Sequence changes in a nanobody directed at a nucleotide pyrophosphohydrolase

The target is a nucleotide pyrophosphohydrolase from an Acidobacteriota bacterium, possibly a single domain of it: MKKQHSSHSHSTRSSSASWHSLYQAALFETDRELILARIAEAEKAILDRVKELFGVNSDHIEEDQILDDALYALRALRNCVVSEANAA

The starting nanobody, numbered sequentially like the target, is: QVQLVESGGGLVQAGGSLRLSCAASGRGVSRKDMGWFRQAPGKERESVAAISYDGGSTHYADSVKGRFTISRDNSKNTVYLQMNSLKPEDTAVYYCAAGWGGTDGSEERFAYWGQGTQVTVSS

The two are predicted to dock like this:
């Protein structure tokens, strides 16, 4: 038998659900001691999903745009958090 | 979604200069950090230089500091690597990369890669 994969050894995408939860946790975290950790967790989950999708031939343009926007938002949040810590 | 095309590679004598260009296209390219990496035959790919999305921060490998300059022009979605005082040890395939790696040169945070352009420095 060839290694023909009628299905999806390369198409696992379940991490998309977990990154949404981590993203929301970072956006709504109010504890200054925790927020940078929440941002880092969310960034890693989103980057892992971006890398997973990069090797996939199916149409995922809409999800790529959502992931990119989320990373941009988290970078802005991190910059804001760091700036506030330095001013204080 | 992001496509990167390198150009400007070639053969040059030691002590010479080359300017590499990377044309980027796709949604959100101006929001991405950019970097140049290189891989010589039989060696691991290594970071050469990186520049933040807004051009405000740069990073260089120690081996190229003072000789190479990374820059970007977001109006043209293009990243450049000016390579001066080239040495035979700079011979490699040079890759443009885009992602969220900041400027620390971390390859793991760069998700999009070009096909590479060969630079050969003869002694």
């Amino acid at each position: 038998m060839k290694k023909q994969h009628s299905s999806h050894s390369h198409s696992t995408r379940s991490s998309s659900a977990s990154w949404h939860s981590l993203y929301q946790a970072a956006l709504f975290e109010t504890d200054r001691e925790l927020i940078l950790a929440r941002i880092a967790e969310a960034e890693k989950a989103i980057l892992d999903r971006v890398k997973e999708l990069f090797g996939v031939n199916s149409d995922h343009i809409e999800e790529d745009q959502i992931l990119d926007d989320a990373l941009y938002a988290l970078r802005a949040l991190r910059n804001c958090v760091v700036s506030e810590a330095n001013a204080a | 979604q992001v496509q990167l095309v390198e150009s400007g590679g070639g053969l040059v004598q030691a002590g010479g200069s080359l300017r590499l260009s990377c044309a980027a296209s796709g949604r959100g390219v101006s929001r991405k950090d950019m970097g140049w990496f290189r891989q010589a035959p039989g060696k691991e790919r290594e970071s050469v230089a990186a520049i933040s999305y807004d051009g405000g921060s740069t990073h260089y490998a120690d081996s190229v500091k003072g000789r190479f300059t990374i820059s970007r022009d977001n109006s043209k979605n293009t990243v450049y690597l000016q390579m001066n005082s080239l040495k035979p040890e700079d011979t490699a395939v040079y890759y443009c990369a885009a992602g969220w790696g900041g400027t620390d040169g971390s390859e793991e945070r760069f998700a999009y890669w070009g096909q590479g352009t060969q630079v050969t420095v003869s002694s």

All structures and statements about binding here come from computation, and none from experiment.

The Y53W/Y112F mutant is inferior by the score to the parent sequence, initially the starting nanobody. Tyr53 in CDR2 rests against the target's Arg75, while Tyr112 in CDR3 only grazes its Val50. The mutant cannot be placed reliably, and the effects of enlarging one ring and removing the other's hydroxyl cannot be separated.

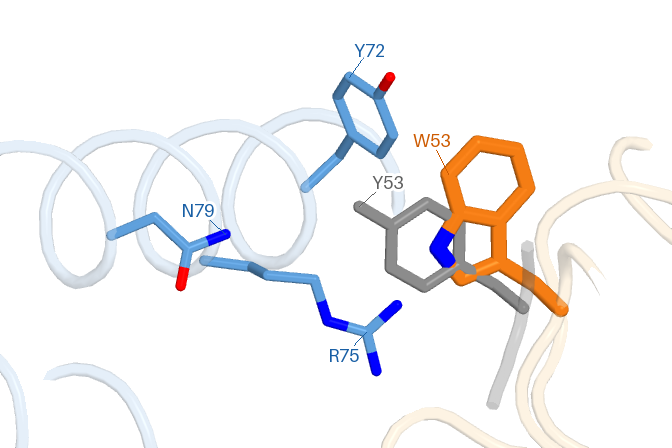
Y53W near the target's Tyr72, Arg75 and Asn79, with the old side chain gray, the new one orange and target residues blue. Each close-up shows one of several predicted models, with close polar atoms joined by dashes; some don't hold up in repeat predictions, and the text doesn't count them.

With W100Y in CDR3, computed binding is essentially unchanged, and the parent sequence is kept. Trp100 lies against the target's Leu71, Tyr72 and Arg75. Tyrosine preserves an aromatic face, but the mutant's pose is too uncertain to show whether it keeps those contacts.

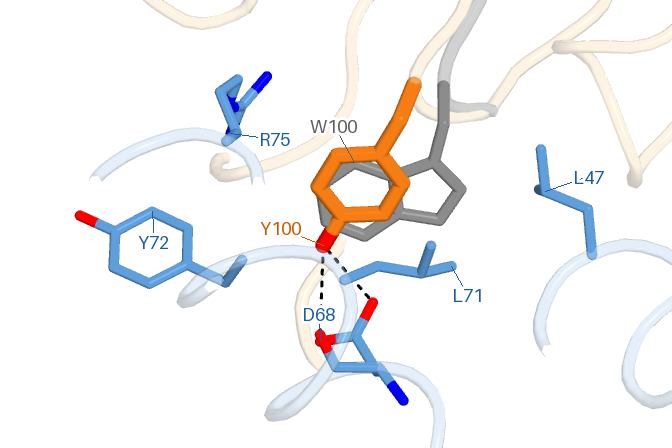
W100Y with the target's Asp68, Leu71, Tyr72 and Arg75.

A111L sends computed binding sharply up, and this mutant becomes the parent sequence. Ala111 in CDR3 scarcely reaches the target's Val50, whereas leucine packs against Val50, Lys51 and Phe54. The longer side chain probably buries more nonpolar surface, outweighing the loss of a salt bridge between the binder's Asp33 and the target's Arg75.

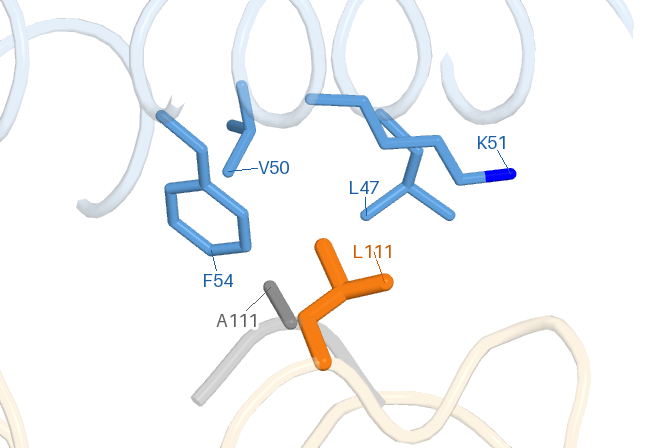
A111L beside the target's Leu47, Val50, Lys51 and Phe54.

Y112L is far inferior by the score and is discarded. In the parent sequence, Tyr112 now lies against the target's Phe54. Leucine may be a poor substitute for an aromatic ring there, although no dependable pose is available to confirm this.

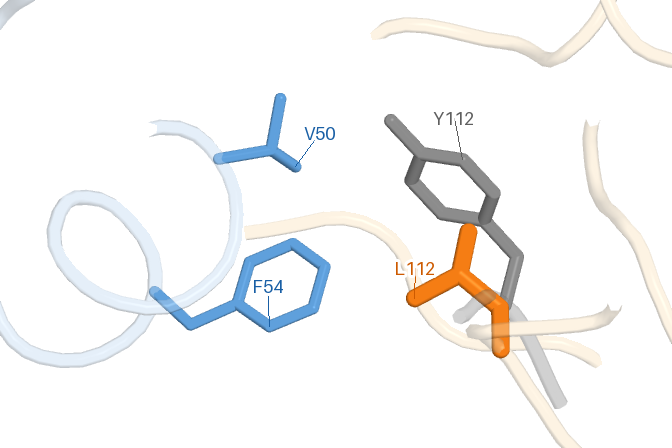
Y112L near the target's Val50 and Phe54.

Computed binding goes down with L111P, so leucine stays. Proline still touches the target's Val50 and Phe54 but exchanges Lys51 for Leu47, while the backbone of the binder's Glu108 gains a hydrogen bond to Lys51. Proline's shorter reach and constrained backbone may fit this patch less well.

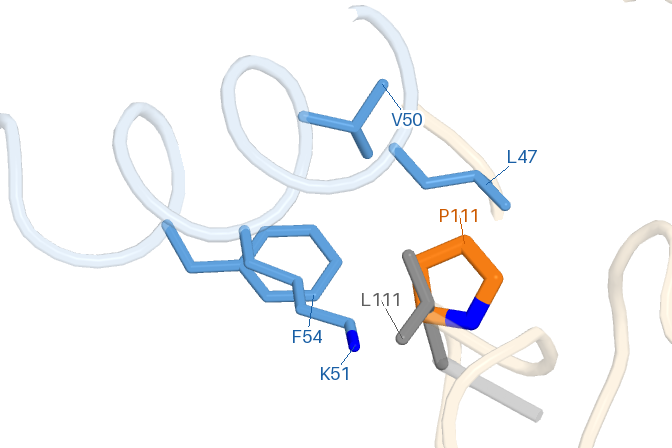
L111P among the target's Leu47, Val50, Lys51 and Phe54.

The Y53Q/W100V mutant scores far below the parent sequence and is set aside. It removes the Tyr53 ring from the target's Arg75 and the Trp100 ring from Leu47 and Leu71, its present partners. Lost aromatic surface is a plausible cause, but the pose is unresolved and neither change can be blamed individually.

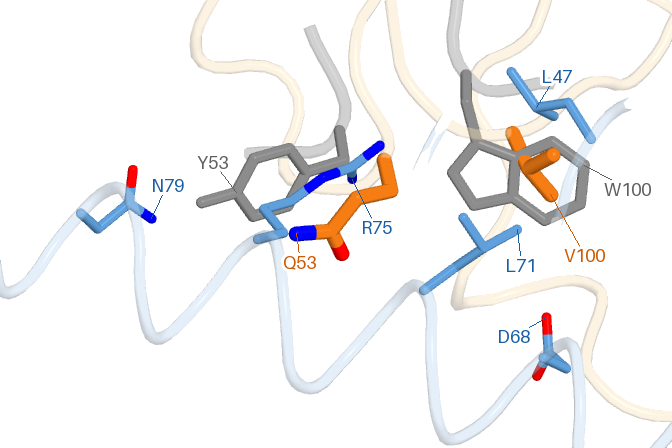
Y53Q/W100V with the target's Leu47, Leu71, Arg75 and Asn79.

D33N in CDR1 lowers computed binding steeply and is not retained. Asp33 by now makes only marginal contact with the target's Arg75, and the mutant has no trustworthy pose, so the contacts do not explain the loss. The negative charge might attract Arg75 from a distance or support the binder's own loops.

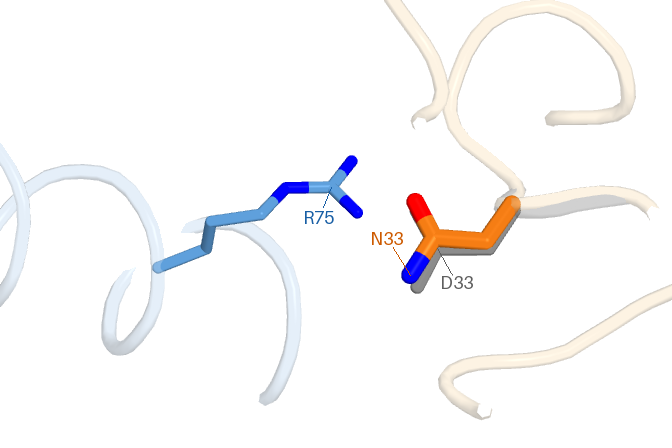
D33N, laid onto the parent's pose, near the target's Arg75.

The G28R mutant is superior by the score and replaces the parent sequence. Gly28 in CDR1 hardly meets the target's Asp68. Arginine packs against Gln65 and Asp68, hydrogen-bonds to the Gln65 backbone and forms a salt bridge with Asp69, so a long cation appears to suit this acidic stretch. The binder's Gln1 also gains a hydrogen bond to the target's Asp64.

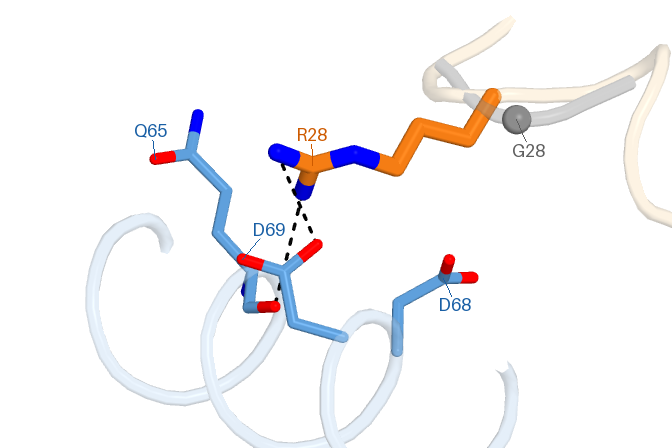
G28R alongside the target's Gln65, Asp68 and Asp69.

With K32Y/W100Y, computed binding goes up, and both changes enter the parent sequence. In CDR1, the salt bridge from Lys32 to the target's Asp68 gives way to a tyrosine that packs against and hydrogen-bonds to the same residue. Where Trp100 touched Leu47 and Leu71, Tyr100 lies against Asp68, Leu71, Tyr72 and Arg75 and hydrogen-bonds to both the side chain and backbone of Asp68.

Elsewhere in the binder, Arg27 gains salt bridges to the target's Asp68 and Asp69, and Leu111 reaches Asp68, while Arg28 loses its packing and Gln1 its hydrogen bond. The gain may come from this network around Asp68. W100Y alone was neutral in an earlier background and K32Y is untested alone, so the credit belongs to the pair.

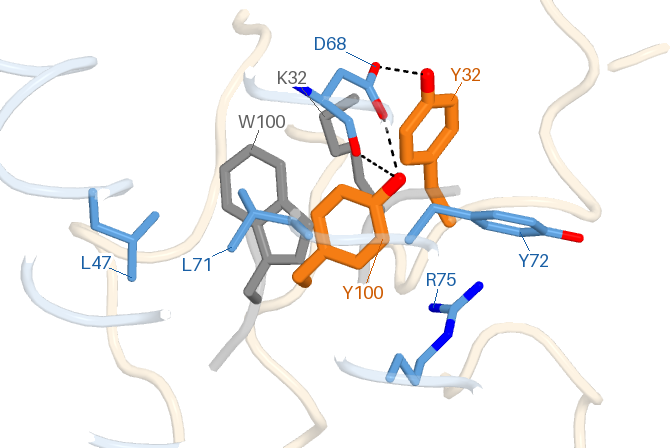
K32Y/W100Y around the target's Asp68, Leu71, Tyr72 and Arg75.

R31I is markedly inferior by the score and is dropped. Arg31 in CDR1 forms salt bridges with the target's Asp68 and Asp69, packs against Tyr72 and hydrogen-bonds to Arg75 through its own backbone. Isoleucine cannot pair with the acids, a likely cause of the loss, though the mutant's placement is uncertain.

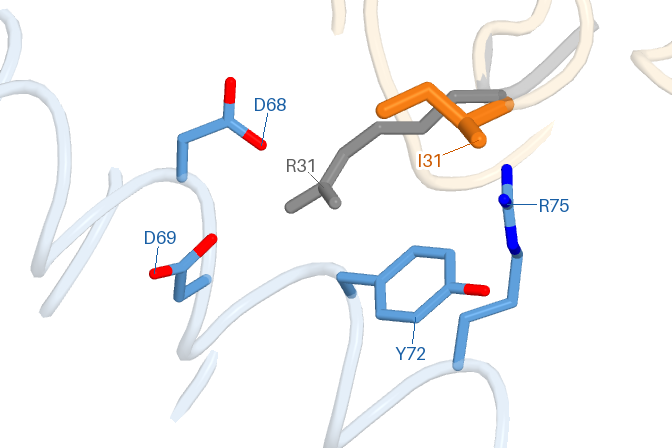
R31I, laid onto the parent's pose, with the target's Asp68, Asp69, Tyr72 and Arg75.

Y112K brings computed binding down, leaving the parent sequence in place. Tyr112 now packs against and hydrogen-bonds to the target's Asp68, whereas lysine merely brushes Asp64. The binder's Tyr100 also loses its bond to the Asp68 backbone. Positive charge evidently does not make up for a well-placed ring here.

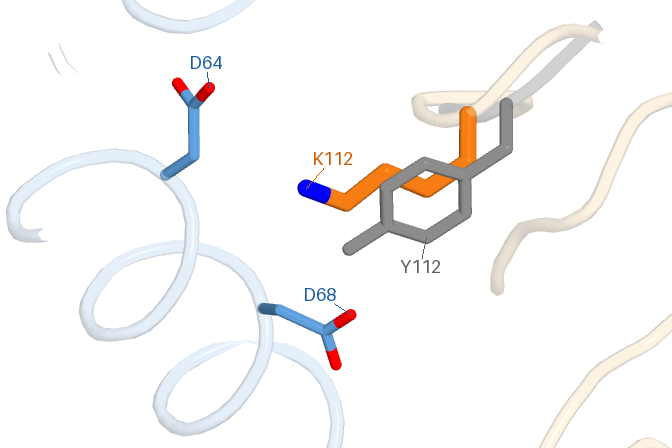
Y112K near the target's Asp64 and Asp68.

For G99R in CDR3, computed binding falls a long way, and glycine is kept. Gly99 has only slight contact with the target's Arg75, and the mutant yields no reliable pose, so the cause is unclear. Arginine could crowd the loop or be repelled by Arg75.

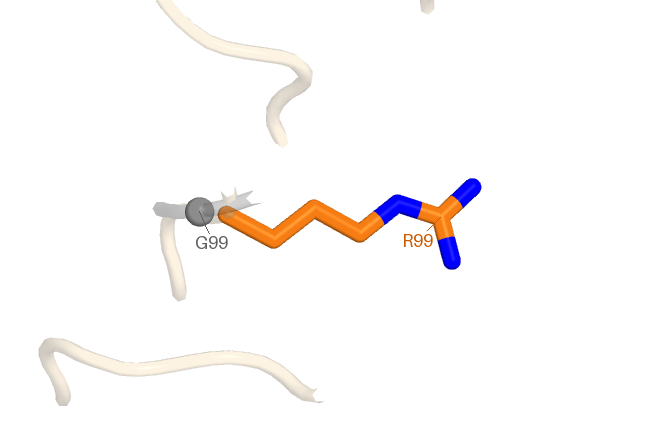
G99R, laid onto the parent's pose, with no target residue close enough to be drawn.

The Y32V mutant is much inferior by the score and goes no further. Valine makes no stable target contact, giving up the packing and hydrogen bond of Tyr32 with the target's Asp68. The binder's Arg28 regains its salt bridge to Asp69, but Arg27 loses its bridge to Asp68, Tyr100 its bond to the Asp68 backbone, and Tyr53 a hydrogen bond to Asn79. Tyr32 thus seems to help position other residues.

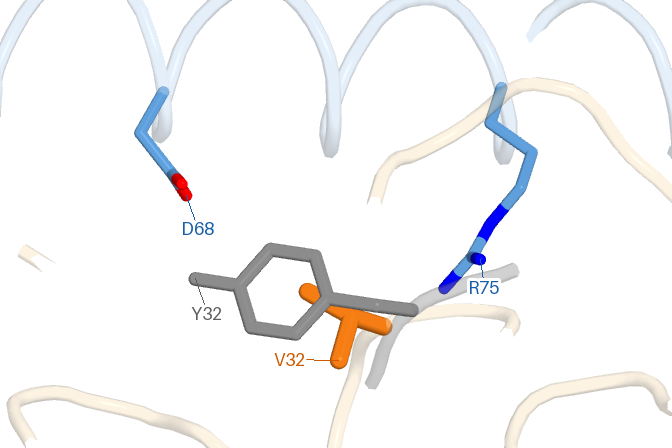
Y32V with the target's Asp68 and Arg75.

R31S causes a large drop in computed binding and is rejected. Of the arginine's contacts, serine keeps only the packing against the target's Tyr72, and the pose shifts. The binder's Arg27 and Arg28 pick up Tyr72 and its Ser30 reaches Asn79, but Tyr32, Tyr53 and Tyr100 each lose a contact. The missing salt bridges probably served to hold the binder in register.

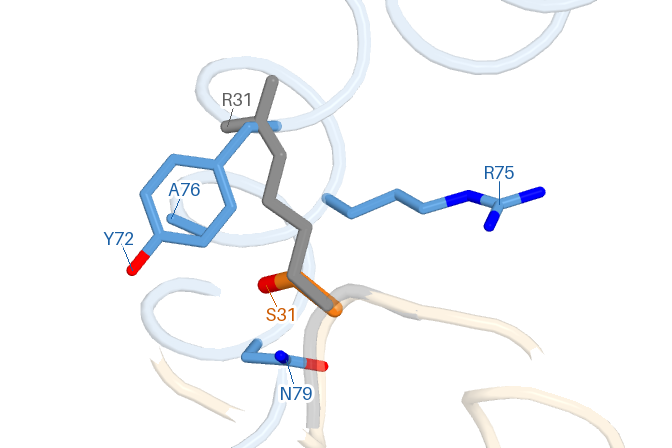
R31S with the target's Tyr72, Arg75 and Asn79, the old binder laid onto the new pose.

By the score, R31L is also far inferior, and arginine remains. Leucine packs against the target's Tyr72, Arg75 and Ala76 and keeps the backbone hydrogen bond, but has no charge for Asp68 and Asp69. The pose moves, and the same three binder tyrosines lose contacts, although Tyr100 gains Leu47. Added nonpolar packing apparently cannot replace the salt bridges.

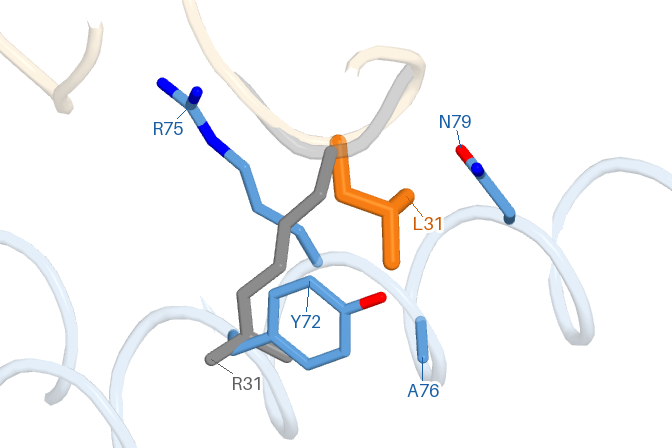
R31L with the target's Tyr72, Arg75 and Ala76, the old binder laid onto the new pose.

Computed binding goes down substantially with Y32N, which is not adopted. Asparagine can donate hydrogen bonds, yet it only skims the target's Asp68, which Tyr32 engaged directly. As with valine, the binder's Arg27 loses its salt bridge to Asp68 and Tyr100 its bond to that residue's backbone. The position seems to need reach as well as polarity.

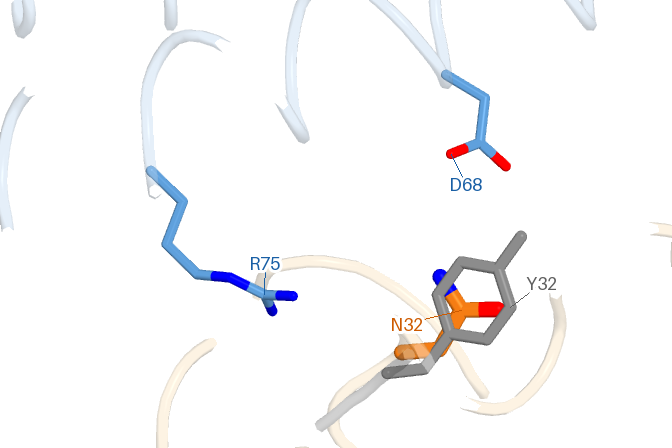
Y32N with the target's Asp68 and Arg75.

The R31Y/Y100W mutant is inferior by a wide margin in the score, and the parent sequence stands. Tyr31 packs against the target's Tyr72, Arg75, Ala76 and Asn79 but forfeits both salt bridges. Trp100 keeps one hydrogen bond to Asp68 while losing the packing and backbone bond there. The pose shifts, and the binder's Arg109 loses its salt bridge to the target's Glu43. The result resembles the other Arg31 replacements, though Y100W may contribute.

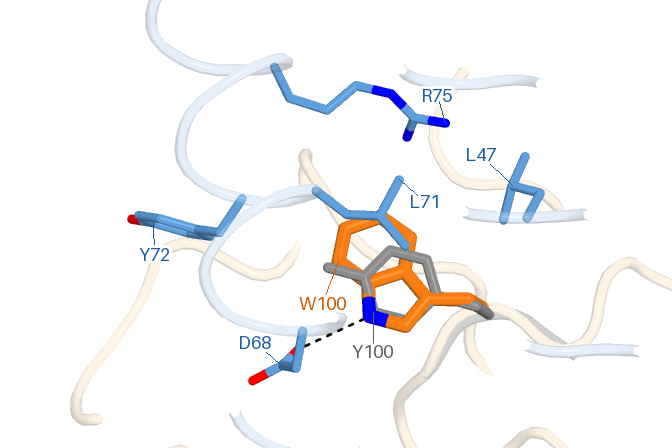
Y100W with the target's Asp68, Leu71, Tyr72 and Arg75, the old binder laid onto the new pose.

The best design overall carries G28R/K32Y/W100Y/A111L, has a confidently predicted interface and is far superior by the score to the starting nanobody: QVQLVESGGGLVQAGGSLRLSCAASGRRVSRYDMGWFRQAPGKERESVAAISYDGGSTHYADSVKGRFTISRDNSKNTVYLQMNSLKPEDTAVYYCAAGYGGTDGSEERFLYWGQGTQVTVSS

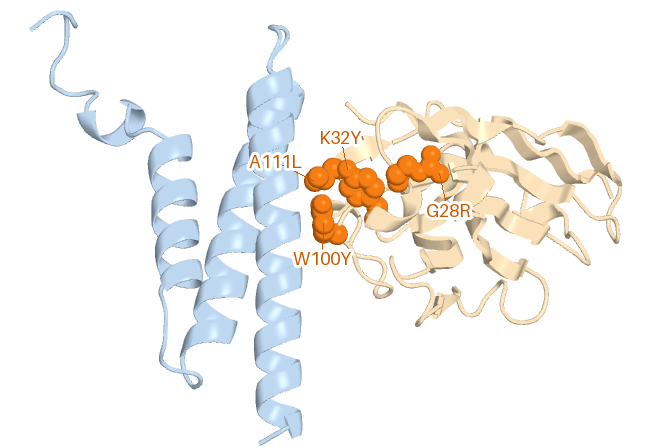
The whole final complex, with the target pale blue, the binder pale orange and the side chains that differ from the start as orange spheres.

The predictions favor a binder organized around the acidic pair Asp68 and Asp69 on the target's helical surface. The binder's Arg27 and Arg31 pair with both, and every replacement tried at position 31 greatly reduces computed binding. Arg28 helps when introduced, although it has no steady contact in the final model. Tyrosines at binder positions 32, 100 and 112 each offer Asp68 both packing and a hydrogen bond, and Tyr100 also covers the target's Leu71, Tyr72 and Arg75.

Position 111 favors leucine over alanine or proline, finally contacting the target's Val50, Asp68 and Leu71. The binder's Tyr53 meets Arg75 and Asn79, and its Arg109 meets Glu43 and Leu47 despite lying near the like-charged Arg78, though neither is tested alone. The predictions argue against removing the charge at binder position 31 or 33, placing a short side chain at 32, giving up the tyrosine at 112, or putting arginine at 99.